User: The target is the DUF255 domain-containing protein from Sulfurimonas.

Target sequence: MKNIILILLFSVFVFADGYRDFAESMSYETSYEVALKRAKEQKKNLMVLMVTNYCPWCSKFEKKTLMDADIDRAIKAKYIPLIINKEEKEFPSFLNVPVVPTTFFIEASTEKPFHQSVGFSNKIDFKNLLDALK

Starting nanobody, numbered sequentially: QVQLQESGGGLVQAGGSLRLSCAASGSLAGFLQVGWYRQAPGKQRELVAHSTLGFSSLYADSVKGRFTISRDNAKNTVYLQMNSLKPEDTAVYYCNAVNPRGADGAGEYWGQGTQVTVSS

The two are predicted to dock like this:
Amino acid sequence: MKNIILILLFSVFVFADGYRDFAESMSYETSYEVALKRAKEQKKNLMVLMVTNYCPWCSKFEKKTLMDADIDRAIKAKYIPLIINKEEKEFPSFLNVPVVPTTFFIEASTEKPFHQSVGFSNKIDFKNLLDALK
Amino acid sequence: QVQLQESGGGLVQAGGSLRLSCAASGSLAGFLQVGWYRQAPGKQRELVAHSTLGFSSLYADSVKGRFTISRDNAKNTVYLQMNSLKPEDTAVYYCNAVNPRGADGAGEYWGQGTQVTVSS
């Protein structure tokens, strides 16, 4: 008689550090210095998405707007996209904002933001914003 | 809770001017971001002007040099000055404002719209 040992496999829900999973899936940078270097090499500017660990509006923006193929193509035509979690102190202080999601548009050569979009933006409105930006 | 109401629309001949107003029912002092959008019949809504505190205003290429967004916090009003109007500017114009104190993120507010019709 063989005893059957039932092994309970607990599904560890990796507490999705949702921004890192998003960054990997969408090929977003997560290091400001790396993103800046790439922007200079490719003669592009930076788009920086600021998020926190728990942010339902950030998740909505990522899923409903930024993961859209046409939006992603429009972003990458002009920018190196970068996502930064505000609760990680690995970013320039001028990106520290009280509200997330917040998107910065930064001139790579000077490191000066030239525009900012606050909060969630749907695909139509965000595409219009991208078209109006340099 | 803030409500936005546009006014100042109407019929104007090409080359004319209009000033749109967007009155807020509460204080605009806390609003980081204001904007004007427009929608012509059968078309997708498009950005006209976008203003975030601390940055130069942004305009769609089709209106650049002709339109100016501004705000007067004392009057709780956002303006769109529209000069050198063209028939292509015919649309319903909506104002938008974003207050960072909104629940679960930035609070976004929209007006009901005002019709602008530019005759040739």

Expert: Every structure and outcome here is a computed prediction, not a laboratory measurement.

User: Would E108D in the nanobody disrupt binding to the target?

Expert: No, it is predicted to enhance binding. In CDR3, E108 sits near the target's D125, another negative charge. The shorter aspartate makes no lasting target contact, which probably eases the repulsion. This becomes the running best.

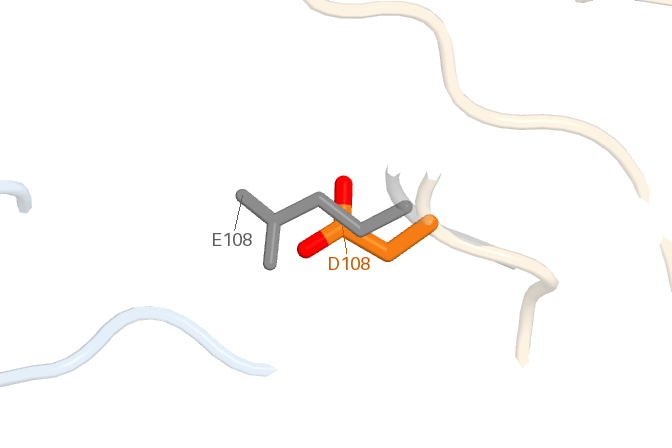
E108D, with no target residue close enough to draw; close-ups show old side chains in gray, new ones in orange and target residues in blue. Dashes in these pictures mark polar contacts in a single prediction; some don't hold up in repeat predictions, and the text doesn't count them.

User: Does T52W compromise recognition of the target?

Expert: Yes, predicted recognition is badly compromised. The binder's T52, in CDR2, lies against the target's Q116 and hydrogen-bonds to its backbone. With tryptophan, no reliable binding mode emerges, perhaps because the large ring lacks room. The running best stands.

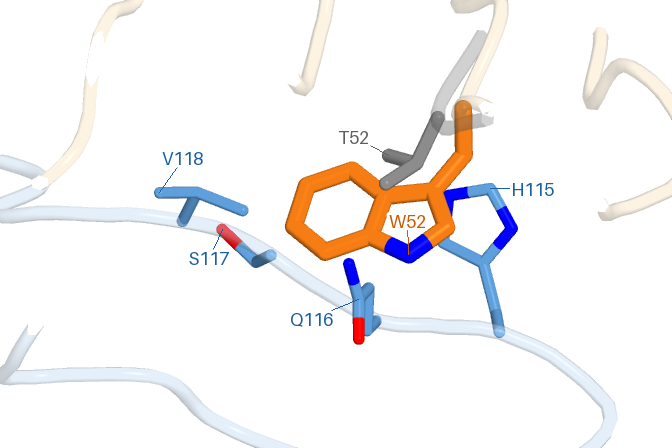
T52W laid onto the earlier pose, beside target residues H115 to V118.

User: Do S56E and A106Y together do anything to binding?

Expert: Yes, they greatly strengthen predicted binding. CDR2 position 56 only grazes the target's H115, before and after. In CDR3, A106 has no steady contact, whereas tyrosine packs against the target's W57, V99 and G119 and hydrogen-bonds to the F120 backbone. An aromatic ring plausibly suits that nonpolar patch, but this step cannot separate the mutations. Both carry forward.

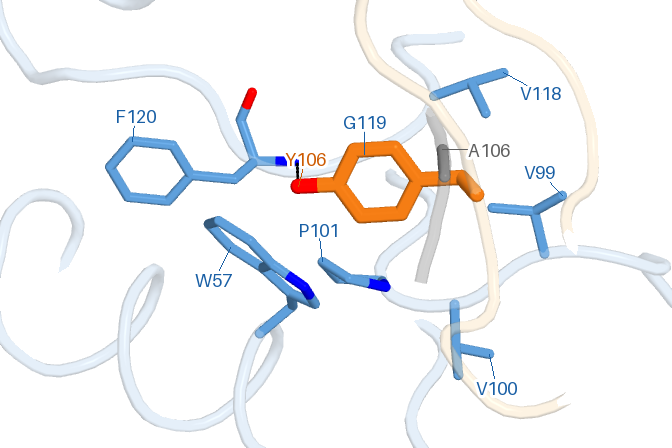
A106Y with target residues including W57, V99, G119 and F120.

User: Would ordering T52Q with Y106K give me a better binder than I have now?

Expert: No, a far worse one is expected, with no dependable placement on the target. Glutamine lengthens a side chain lying against the target's H115 and Q116, and lysine brings charge to the tyrosine's nonpolar patch. Either could be responsible, and neither is kept.

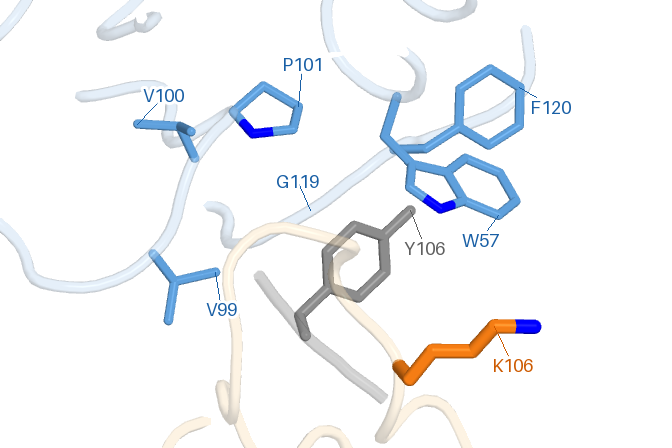
Y106K near target residues W57, V99 and F120.

User: Would Q33N with Y106Q disrupt binding?

Expert: Yes, modelled binding is severely disrupted. In CDR1, N33 keeps the glutamine's hydrogen bond to the target's V118 backbone. Q106 still reaches the target's W57, G119 and F120 but loses V99. The binder's L32, Y37 and L47 also lose packing on V99, D125 and L129, respectively. The interface seems to loosen broadly, with neither mutation clearly to blame. Both are dropped.

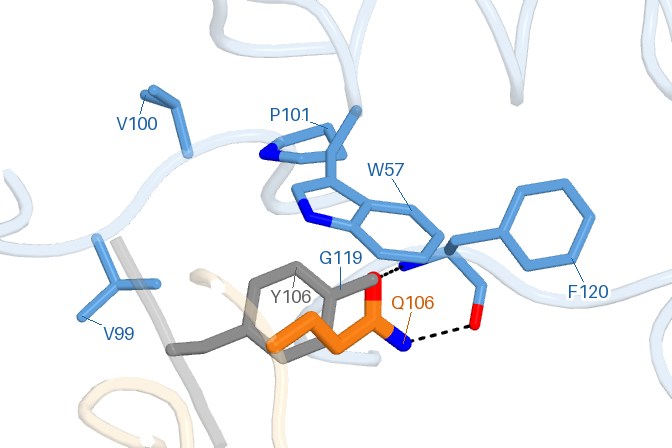
Y106Q near target residues W57, V99, G119 and F120.

User: Does Y106L alone compromise recognition?

Expert: Yes, recognition is predicted to suffer. Leucine still packs on the target's W57 and G119, but loses V99 and the hydrogen bond to F120, while the binder's F55 gains contact with the target's F104. The branched side chain may fit this patch less well in this design. Tyrosine stays.

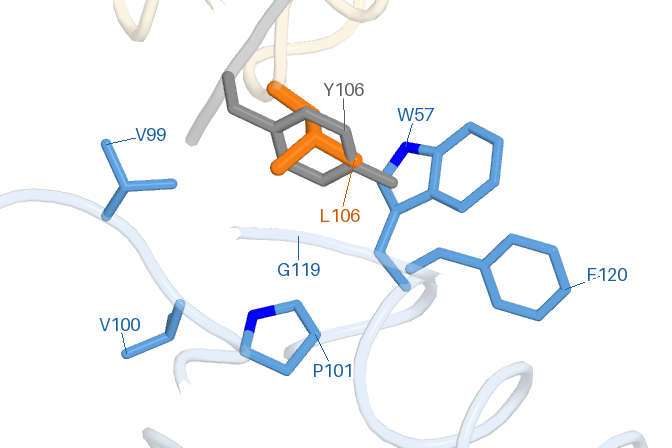
Y106L near target residues W57, V99, G119 and F120.

User: Do Y59G and Y106R do anything to binding?

Expert: Yes, they sharply weaken it in the prediction, leaving no convincing complex. Y59 in CDR2 only brushes the target's A132, but glycine could loosen the binder's strand. Arginine puts a charge by the target's W57 and V99. Their effects cannot be separated, and the running best holds.

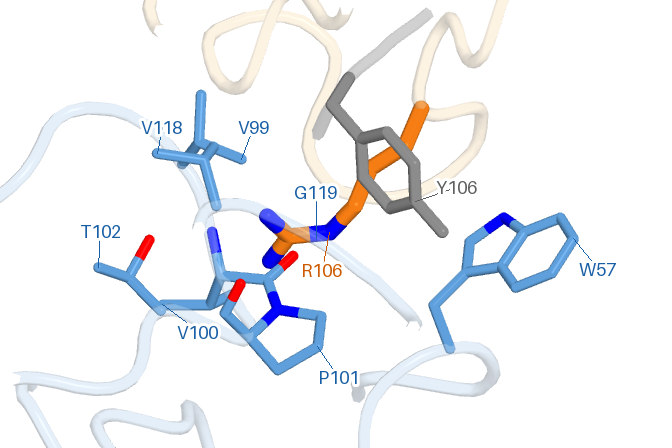
Y106R laid onto the earlier pose, near target residues W57, V99 and G119.

User: Would ordering V98P give me a better binder?

Expert: No, a worse one is predicted. Both residues pack on the target's V118 from the base of CDR3, but other contacts shift. The binder's Q33, T52 and D104 gain contacts, while its L32, L47 and Y106 lose the target's V99, L129 and W57, respectively. Proline may distort the backbone that positions the loop. Valine stays.

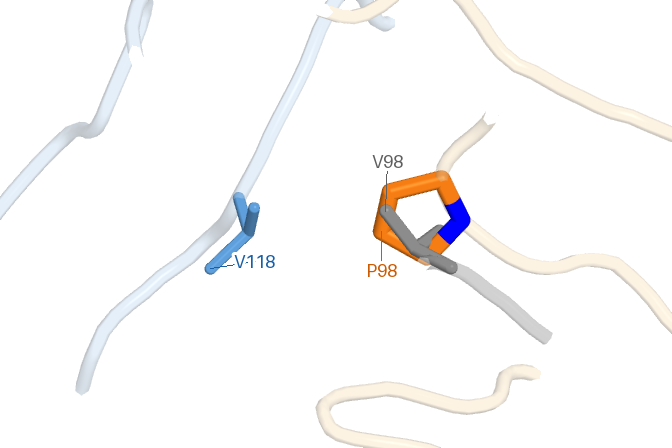
V98P beside the target's V118.

User: Would L58A with D104Y disrupt binding?

Expert: Yes, heavily: the prediction finds no trustworthy pose. L58 in CDR2 nestles among the target's H115, L129, A132 and L133, where alanine would probably leave a gap. D104 in CDR3 has no steady contact in the running best, but its replacement could matter too. Neither is kept.

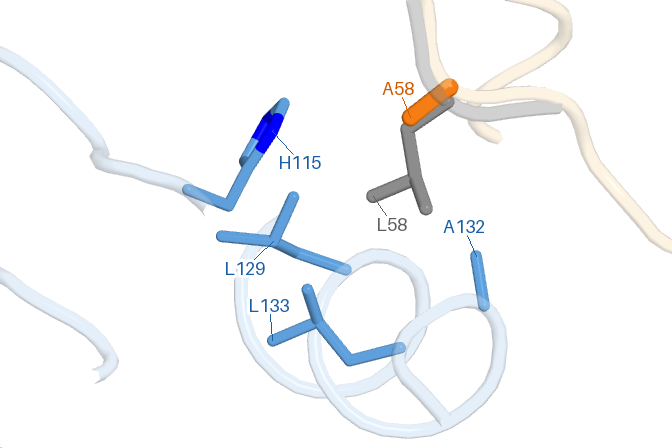
L58A laid onto the earlier pose, with target residues H115, L129, A132 and L133.

User: Do Q33H and F55W compromise recognition?

Expert: Yes, computed recognition falls steeply, and the binder has no clear position. Q33 hydrogen-bonds to the target's V118 backbone, and F55 in CDR2 lies along the target strand from P113 to Q116. Either bulkier replacement might crowd its site. Both are discarded.

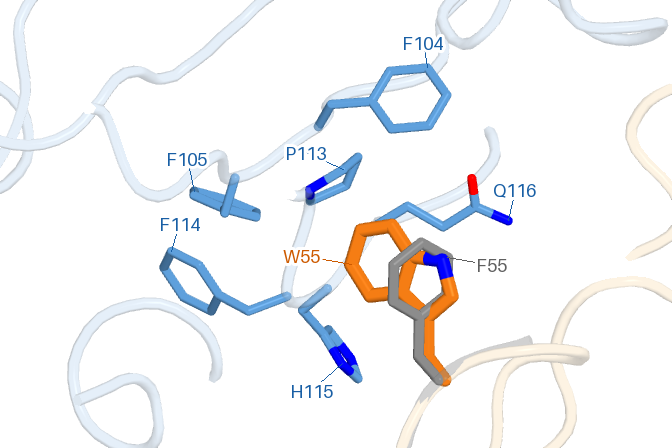
F55W laid onto the earlier pose, with target residues including P113 to Q116.

User: Do F55L and Y106F do anything to binding?

Expert: Yes, they weaken predicted binding greatly, and the pose becomes uncertain. Leucine removes the flat ring covering the target's P113 to Q116, while phenylalanine removes the hydroxyl at binder position 106. Both look conservative, and the cause is unresolved. The running best remains.

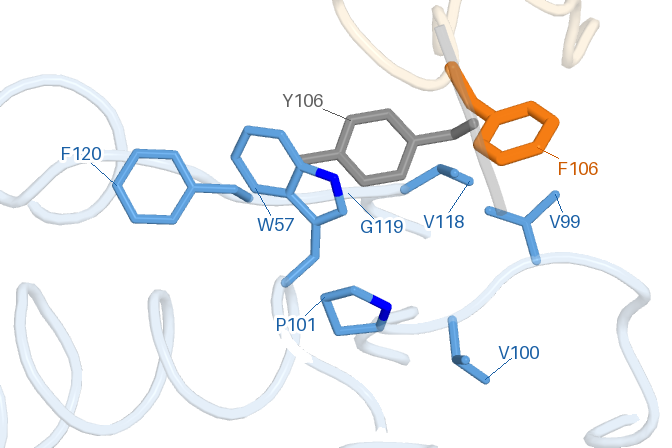
Y106F near target residues W57, V99, G119 and F120.

User: Would ordering Y59P give me a better binder?

Expert: No, it is expected to be much worse, with no settled binding mode. The tyrosine's faint contact with the target's A132 hardly explains this. Like glycine, proline suits strands poorly, so it may unsettle the neighbouring L58 in the binder. Y59 stays.

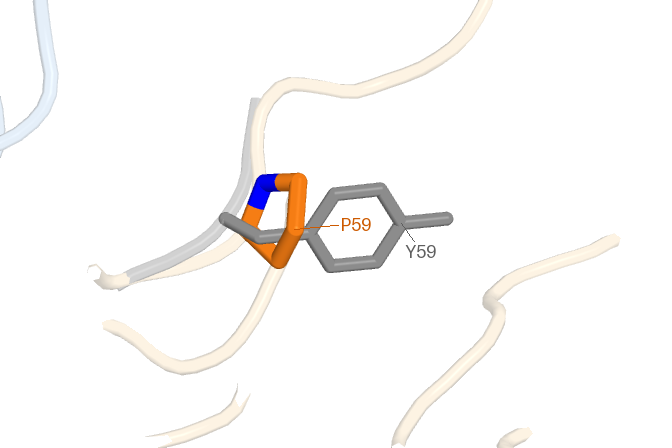
Y59P laid onto the earlier pose, with no target residue close enough to draw.

User: Would H50L disrupt binding?

Expert: Yes, predicted binding is strongly disrupted. H50 in CDR2 hydrogen-bonds to the target's H115 and packs against H115 and L129, whereas leucine scarcely reaches either. The binder's T52 gains a bond to the target's Q116 backbone, but framework residues Y37 and L47 lose D125 and L129. The site appears to need histidine's shape and polarity, so H50 stays.

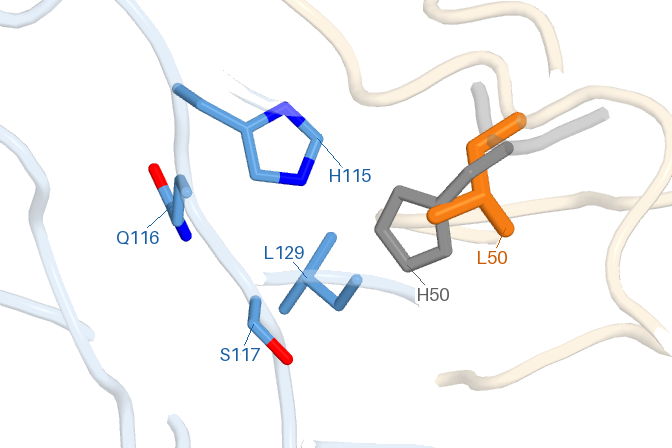
H50L with target residues H115, Q116, S117 and L129.

User: Does T52P compromise recognition?

Expert: No, recognition is predicted to improve. Proline gives up the threonine's hydrogen bond to the target's Q116 but still packs on H115 and Q116. The binder's H50 shifts its packing from H115 to S117. A compact, rigid residue may suit this tight spot and steady CDR2. This becomes the running best.

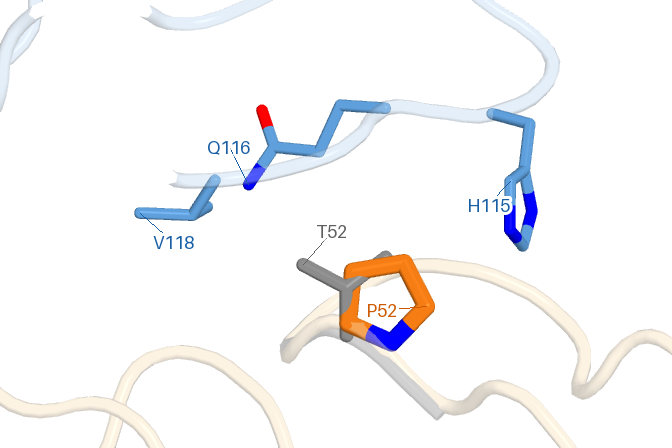
T52P with target residues H115, Q116 and V118.

User: Does Y106A do anything to binding at all?

Expert: Not really, it looks neutral in the prediction. Alanine loses the target's W57 and F120 and only skims V99 and G119. Meanwhile, the binder's Q33, P100 and D104 gain packing on the target's S117, V99 and T52, respectively, which may compensate. With P52 present, the tyrosine therefore seems dispensable, which cautions against crediting it alone for the gain alongside S56E. The running best keeps Y106.

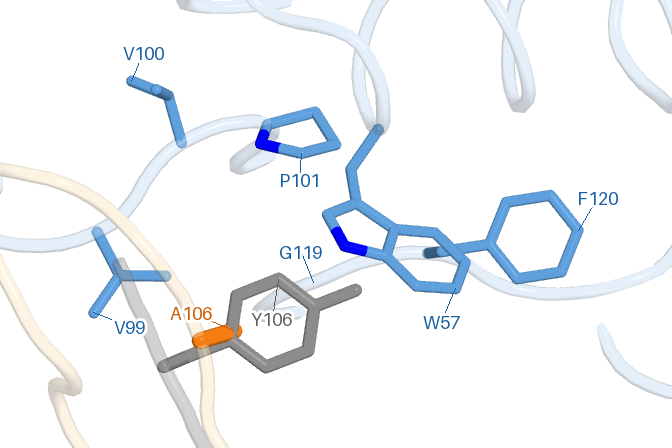
Y106A near target residues W57, V99, G119 and F120.

User: Which design is best overall?

Expert: The one carrying T52P, S56E, A106Y and E108D, predicted to bind far better than the start: QVQLQESGGGLVQAGGSLRLSCAASGSLAGFLQVGWYRQAPGKQRELVAHSPLGFESLYADSVKGRFTISRDNAKNTVYLQMNSLKPEDTAVYYCNAVNPRGADGYGDYWGQGTQVTVSS

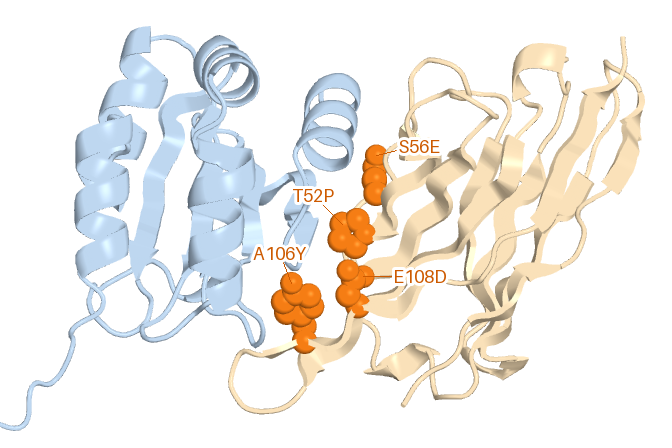
The final complex, with the target pale blue, the binder pale orange and side chains that differ from the start as orange spheres.

User: What does this target want from a binder?

Expert: The predictions favor covering the target's strand from P113 to V118 and its helix from I124 to A132. On the binder, they favor H50 hydrogen-bonding to H115, a compact proline at 52 and valine at 98 against V118. Q33 bonds to the V118 backbone, F55 lays an aromatic ring along the strand, and L58 supplies hydrophobic packing by L129, though these were only changed in paired mutations.

The binder's L32, Y37, Q44 and L47 add packing, and its R45, D61 and D104 form modelled salt bridges with the target's D125, K134 and K86, respectively. At binder position 106, tyrosine does better than leucine, yet alanine matches it once P52 is present.

The predictions disfavor bulk at 52, leucine at 50, proline at 59 or 98, and a negative charge reaching toward the target's D125.